# Designing a minibinder against a cupin domain

The target is a cupin type-2 domain-containing protein.

Target sequence: MFIYNKNIELEDLGDGVKRKILAHSDNIMTVEVHFDEGAIGALHSHPHEQITYVLSGEFEFTIGDESRIVKAGDTLYKNPDIVHGCTCLKAGVLLDNFTPMRKDFLS

Starting binder sequence: MESKRQVAIRVAWRTLQGSSGFDLLLEEGLSEEEARRIIRRLREIKEANPENAQKTRREAVRILLEVFR

Predicted starting complex, target first:
């Protein structure tokens, strides 16, 4: 199955954050999250294991009790249930990968 | 080199997390007394807007850019 990014519309989540669900099965989901400068990914947790790749821009991320600046090419590993959030320092895009899929994104 | 806007965004984010940007403010040239005064003001803004993180962020950045001038 081929998934073409140009055929997927951005969902506006408000306050400078937008999302594209690129592909999913019961076991895996890949999502783009687009951030304007200064936009916030609120602190939260979920049972899904998550890998985030920074496609573009620059972010300060908090994962657990650690905070770091990350930029294009950097990868983040987020254990199940770990509290995490971010702010965008330079407008950019995160590629989020979840296992299992985020079923809550589909409703 | 971080820009003044990026430092302001980071201090605002630290405030929203319930921490502070004290070391960031010192690096921008504030005295310890000035930094403590700014942190207190930012916490007051957060507490006045507990359901609106974006309003807190916008107001904090505006204040911090004035301070960094």
């Amino acid at each position: 199955m081929f998934i073409y990014n140009k055929n997927i519309e951005l969902e506006d989540l408000g306050d400078g954050v937008k999302r594209k669900i690129l592909a999913h099965s019961d076991n895996i989901m890949t999502v783009e999250v687009h951030f304007d400068e200064g936009a916030i990914g609120a602190l939260h947790s979920h049972p899904h294991e998550q890998i985030t790749y920074v496609l573009s821009g620059e972010f300060e991320f908090t994962i657990g009790d650690e905070s770091r600046i990350v930029k294009a090419g950097d990868t983040l590993y987020k254990n199940p249930d770990i509290v995490h959030g971010c702010t965008c320092l330079k407008a950019g895009v995160l590629l989020d990968n979840f296992t299992p899929m985020r079923k809550d994104f589909l409703s | 080199m971080e820009s003044k806007r990026q430092v302001a965004i980071r201090v605002a984010w630290r405030t929203l997390q319930g921490s502070s940007g004290f070391d960031l403010l010192l690096e921008e040239g504030l005295s310890e007394e000035e930094a403590r005064r700014i942190i207190r003001r930012l916490r007051e803004i957060k507490e006045a807007n507990p359901e609106n993180a974006q309003k807190t962020r916008r107001e904090a950045v505006r204040i911090l850019l004035e301070v960094f001038r």

All structures and binding effects here are model predictions, so experiments might show something different.

## Trial 1

If Gln6→Leu/Leu16→Trp/Gln54→Asn is made, the binder is predicted to bind far worse than its parent, the best design so far (here, the starting one). In the parent, binder Gln6 and Leu16 on helix 1 only graze the target, while Gln54 on helix 4 rests against target Asp15. The variant cannot be placed reliably, so the contacts do not reveal which swap is responsible.

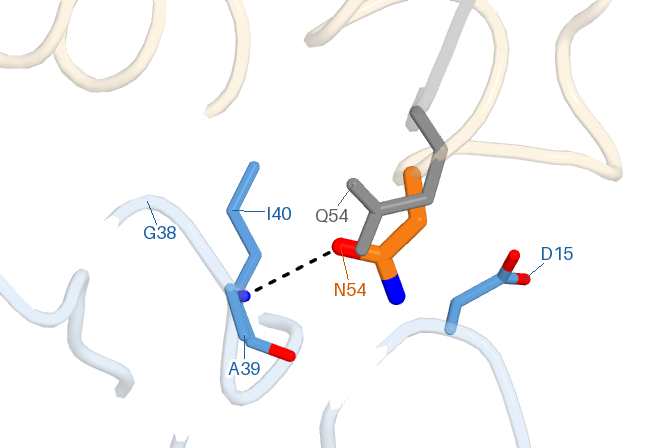
Gln54→Asn, with the old side chain in gray, the new in orange, and target Asp15, Gly38 and Ile40 in blue. Here and below, any dashes link polar atoms that lie close in one sampled model; the description keeps to bonds found in a majority of the models.

## Trial 2

As a variant of the parent, Ile9→Phe/Arg10→Lys/Arg57→Lys is predicted to be about equally effective, and the parent stays. On helix 1, Phe9 keeps the contacts with target Glu37, Gly38 and Leu89 but loses Thr87, and Lys10 gives up target Ile69 and the salt bridge to Glu60. On helix 4, Lys57 still hydrogen-bonds to the backbone of target Gly38. New interactions, including a salt bridge from binder Arg58 to target Asp15, may offset the losses.

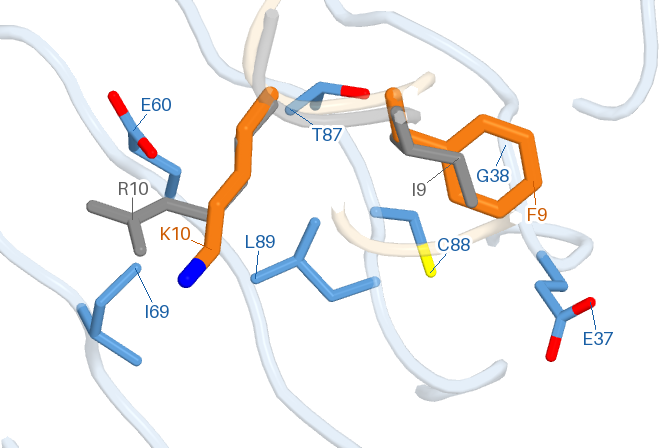
Ile9→Phe/Arg10→Lys with target Glu37, Glu60, Thr87 and Leu89.

## Trial 3

The Ile9→Ser/Gln54→Glu variant is set against the parent, and its predicted binding is far inferior. Binder Ile9 lies against target strand residues Glu37, Gly38, Thr87 and Leu89, a surface that the small, polar serine hardly reaches. Binder Glu54 also puts a negative charge beside target Asp15. Lost packing and repulsion probably both contribute.

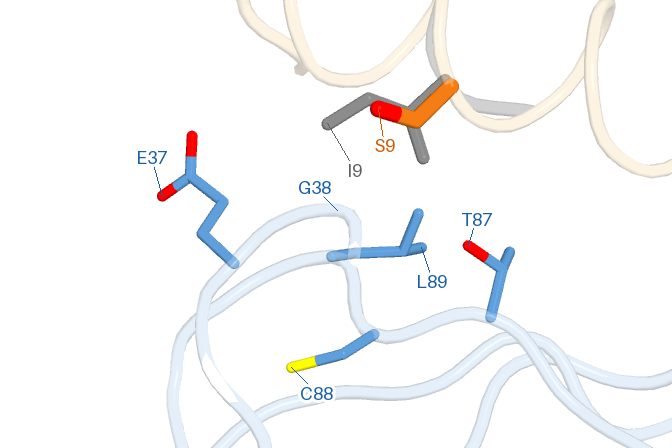
Ile9→Ser with target Glu37, Gly38, Thr87 and Leu89.

## Trial 4

When introduced into this binder, Ile9→Tyr/Trp13→His/Gln54→Asn severely impairs predicted binding. The parent's Trp13, on helix 1, spreads across target Ile40, Leu43, Glu60 and the strand from Gly85 to Thr87. Histidine's smaller, more polar ring may be unable to cover this patch, but the variant has no dependable bound structure, and the other swaps could matter too.

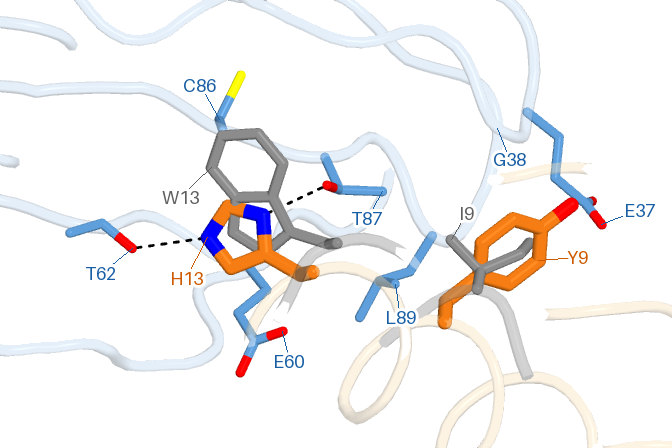
Ile9→Tyr/Trp13→His with target Glu37, Glu60, Cys86 and Thr87.

## Trial 5

If Arg10→Glu/Trp13→Glu/Arg57→Met is made, the binder is expected to bind far worse. Its position on the target becomes uncertain, so any explanation is inferred from the parent. Acids replace both the arginine that pairs with target Glu60 and the tryptophan lying against it, inviting repulsion. Methionine also lacks a side-chain hydrogen-bond donor for target Gly38.

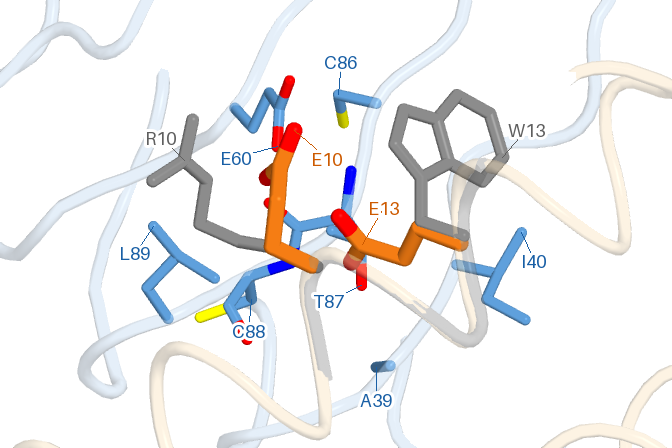
Arg10→Glu/Trp13→Glu laid onto the parent's pose, with target Ile40, Glu60, Thr87 and Leu89.

## Trial 6

As a variant of the parent, Arg5→Lys/Ala53→Gln is predicted to be a stronger binder, and it becomes the new parent. On helix 1, Arg5 only brushes target Glu37, whereas Lys5 lies against it and forms a salt bridge. On helix 4, Ala53 scarcely reaches target Ile40, whereas the longer Gln53 meets target loop residues Ala42 and Leu43 and hydrogen-bonds to the Leu43 backbone.

Binder Trp13 and Gln17 also gain hydrogen bonds, to target Thr62 and Ser67 respectively. Either swap, or both, could account for the improvement.

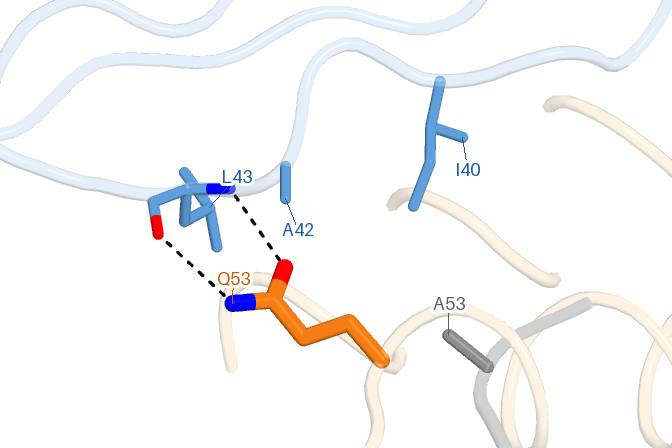
Ala53→Gln with target Ile40, Ala42 and Leu43.

## Trial 7

Set against the new parent, Lys5→His/Gln6→Met/Gln53→Asn is far inferior in modelled binding. Binder His5 trades the salt bridge with target Glu37 for a hydrogen bond, and Met6 trades a hydrogen bond to the target's Leu89 backbone for packing. Binder Asn53 keeps the amide but is one methylene shorter and loses hold of the target loop, suggesting that reach matters here.

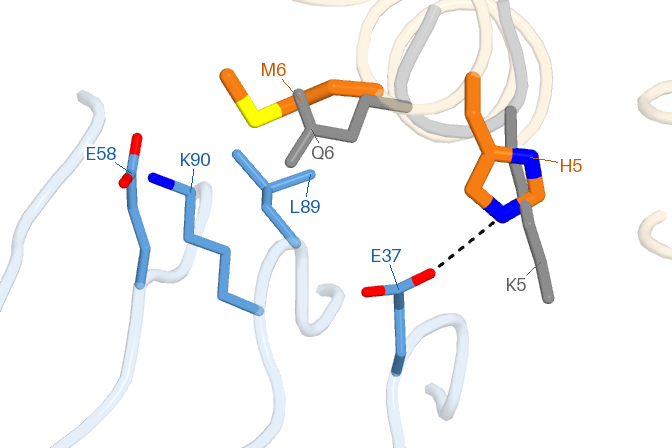
Lys5→His/Gln6→Met with target Glu37, Leu89 and Lys90.

## Trial 8

When introduced into the parent, Gln6→Ser/Gln53→Gly greatly impairs computed binding. Binder Ser6 loses the hydrogen bond to target Leu89, and Gly53 has no side chain to offer target Ala42 and Leu43. Glycine may also destabilize helix 4. As in trial 7, binder Trp13 loses its bond to target Thr62, and the effects of positions 6 and 53 cannot be separated.

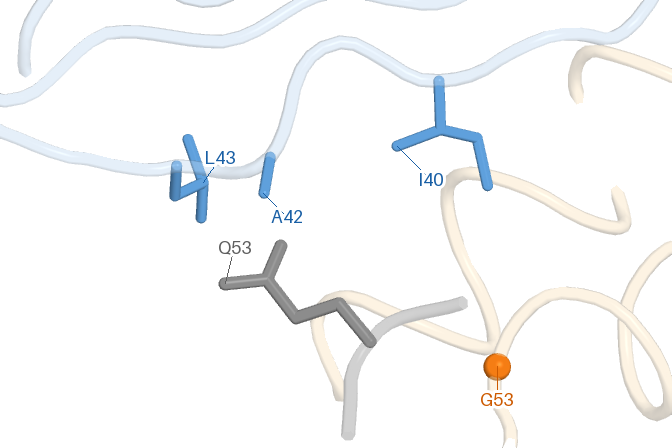
Gln53→Gly with target Ile40, Ala42 and Leu43.

## Trial 9

If Glu34→Arg/Arg57→Asn/Phe68→Leu is made, the binder is predicted to bind far better, and all three swaps are carried forward. Binder Asn57 does what arginine does with a shorter, neutral side chain, hydrogen-bonding to the target's Gly38 backbone and resting on Ile40. Binder positions 34, on helix 3, and 68, on helix 4, make no lasting contact before or after. The contacts therefore do not explain this large gain.

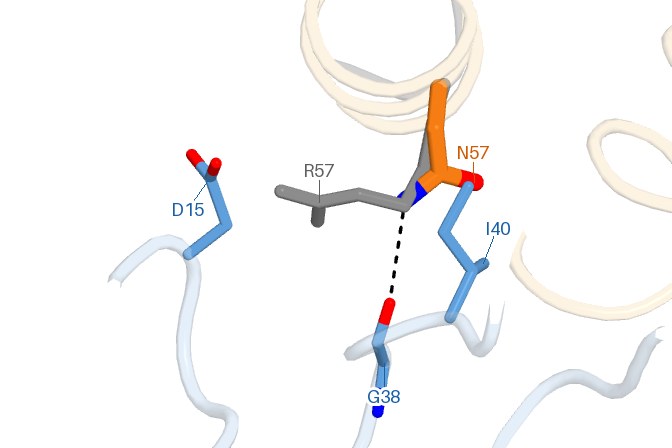
Arg57→Asn with target Asp15, Gly38 and Ile40.

## Trial 10

As a variant of this parent, Gln17→Ala/Asn57→Phe/Arg69→Lys is modelled as about equally effective and is not adopted. On helix 1, Ala17 gives up hydrogen bonds to target Thr62 and Ser67 but still touches Thr62. Binder Phe57 loses the bond to target Gly38 while keeping Ile40 and adding Thr87, so packing may compensate. Binder loop position 69 stays out of the interface.

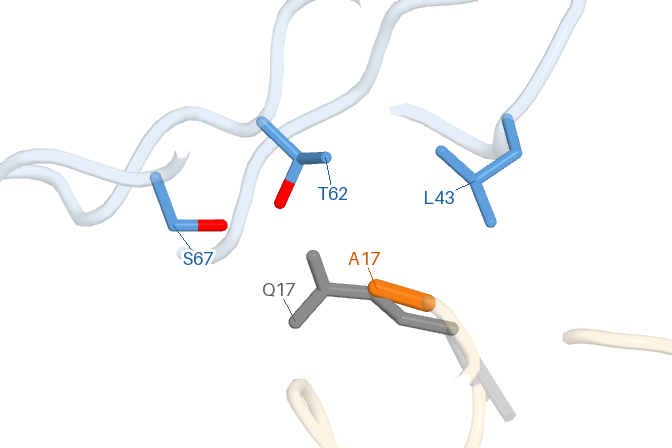
Gln17→Ala with target Leu43, Thr62 and Ser67.

## Trial 11

The Trp13→Asn/Leu16→Thr/Gln17→Tyr variant is compared with the parent, and its predicted binding is far inferior, with no convincing bound arrangement. Asparagine is probably too small to replace the tryptophan's broad contact across the target strands. Binder Leu16 is peripheral, but a bulky tyrosine beside target Thr62 may add to the damage.

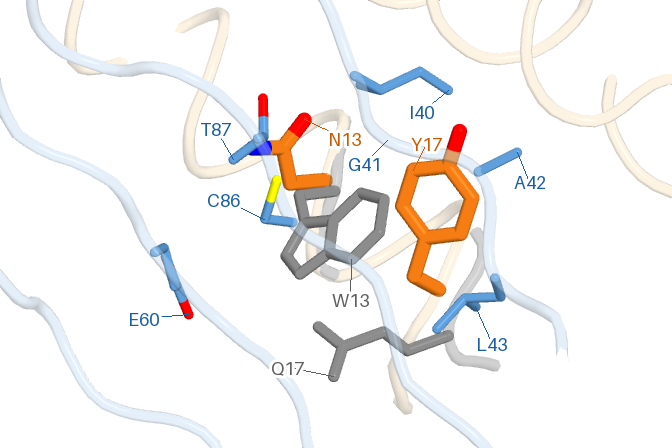
Trp13→Asn/Gln17→Tyr laid onto the parent's pose, with target Ile40, Leu43, Glu60 and Thr87.

## Trial 12

When introduced into the parent, Lys5→Arg/Leu16→Lys impairs predicted binding. Binder Arg5 gains a salt bridge to target Glu37, which Lys5 merely lies against in this parent. Binder Lys16 loses leucine's light touch on target Ile40 and brings a charge near the nonpolar Leu43. That mismatch may be costly, but the contacts give no clear answer.

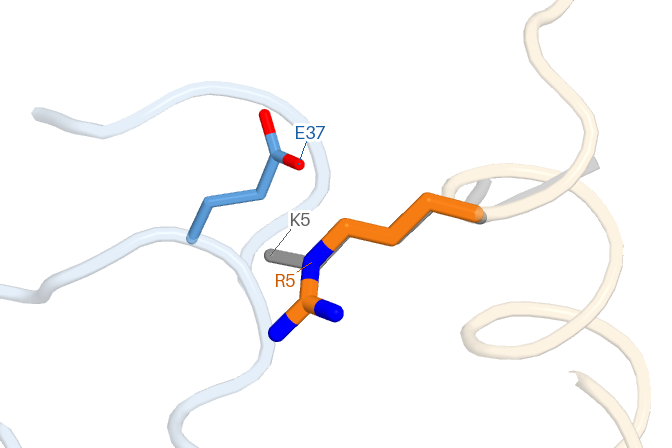
Lys5→Arg with target Glu37.

## Trial 13

If Gln6→Ile/Arg14→Thr/Leu16→Met is made, the binder is expected to bind about equally well, and the parent is retained. Binder positions 6 and 16 remain at the fringe of the interface. Thr14, on helix 1, loses arginine's salt bridge to target Glu60. That bridge appears dispensable, perhaps because binder Arg10 already pairs with the same acid.

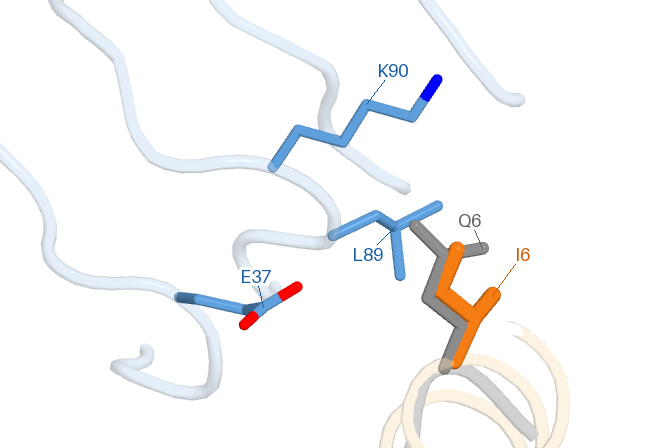
Gln6→Ile with target Glu37, Leu89 and Lys90.

## Trial 14

As a variant of the parent, Ser3→Thr/Arg14→Ser/Gln17→Ala is predicted to be a stronger binder, and it takes over as parent. Binder loop position 3 has no steady partner before or after. Ser14 drops the salt bridge to target Glu60, and Ala17 drops the hydrogen bonds to target Thr62 and Ser67.

Meanwhile, binder Arg10 gains contact with target Ile69, and binder Ile9 leaves target Glu37. Smaller side chains may let helix 1 settle more comfortably, though the contacts alone do not account for the gain.

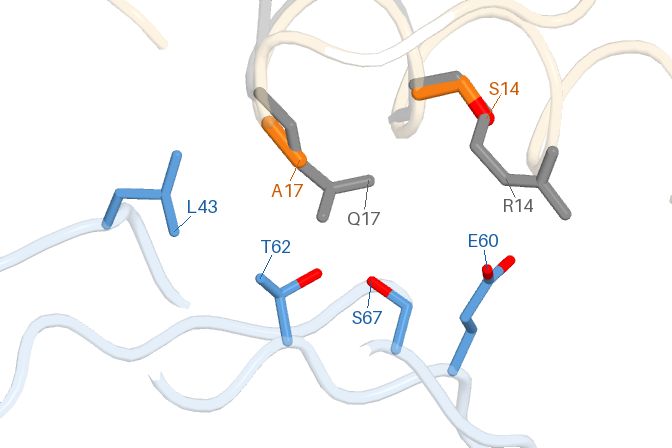
Arg14→Ser/Gln17→Ala with target Glu60, Thr62 and Ser67.

## Trial 15

Set against this parent, Ala17→Val/Gln53→Tyr is inferior in computed binding. Binder Val17 adds contact with target Leu43. Binder Tyr53 still lies against target Ala42 and Leu43 but lacks glutamine's hydrogen bond to the backbone. Losing that bond is a plausible cause, as is valine's poorer fit to a helix.

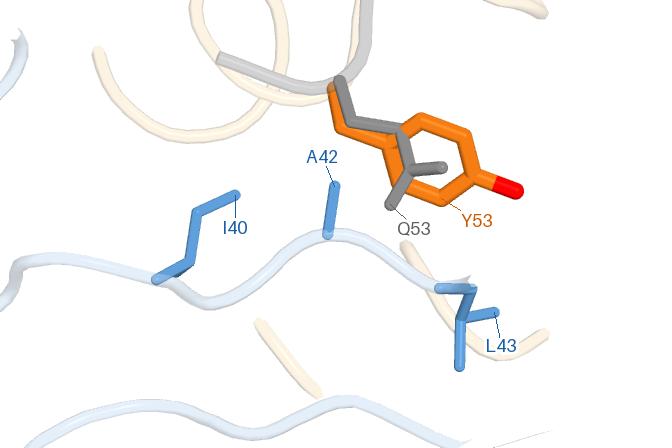
Gln53→Tyr with target Ile40, Ala42 and Leu43.

## Trial 16

When introduced into the parent, Arg10→Met/Gln54→Met/Arg58→Glu severely impairs predicted binding. Binder Met10 loses the salt bridge to target Glu60 and only skims Ile69 and Leu89. On helix 4, Met54 keeps the contacts with target Asp15 and Ile40, but Glu58 replaces a salt bridge to Asp15 with a like charge. Binder Asn57 also loses its bond to target Gly38. The charge changes are the likeliest causes, although neither is tested alone.

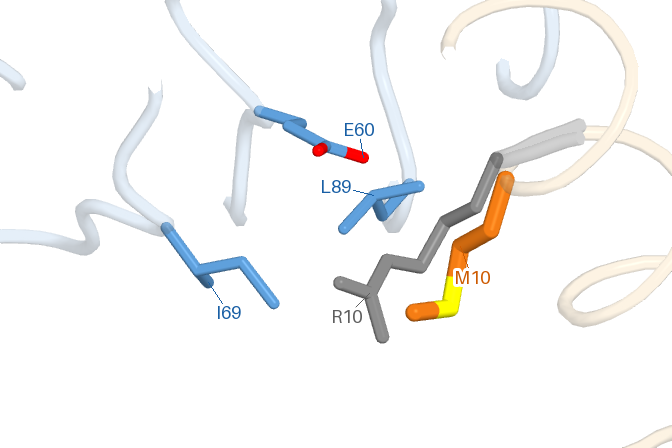
Arg10→Met with target Glu60, Ile69 and Leu89.

## What this target wants from a binder

The best design comes from trial 14 and is predicted to bind far better than the start, with a confidently modelled interface. It carries Ser3→Thr/Arg5→Lys/Arg14→Ser/Gln17→Ala/Glu34→Arg/Ala53→Gln/Arg57→Asn/Phe68→Leu.

Final binder sequence: METKKQVAIRVAWSTLAGSSGFDLLLEEGLSEERARRIIRRLREIKEANPENQQKTNREAVRILLEVLR

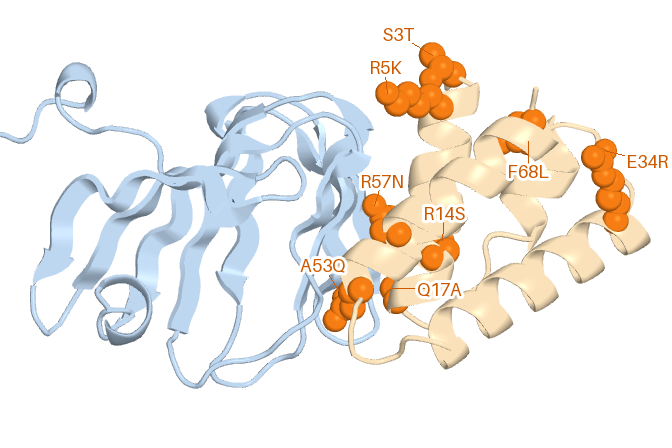
The whole final complex, with the target in pale blue, the binder in pale orange, and side chains that differ from the start as orange spheres.

Every trial combines swaps, so preferences at single positions are inferences. On binder helix 1, the predictions favor tryptophan at 13 to span the target strands and a sizeable nonpolar residue at 9 against target Gly38 and Leu89. They also favor lysine at 5 beside target Glu37 and a positive residue at 10, where arginine pairs with target Glu60. Small side chains suffice at 14 and 17.

On binder helix 4, they favor glutamine at 53 to reach the backbone of target Leu43, with a neutral residue at 54 and arginine at 58 facing target Asp15. Asparagine at 57 bonds to target Gly38 in the best design, though the position appears tolerant.

The predictions argue against placing acids near target Asp15 or Glu60, and against putting small polar residues or glycine in place of binder Ile9, Trp13 or Gln53.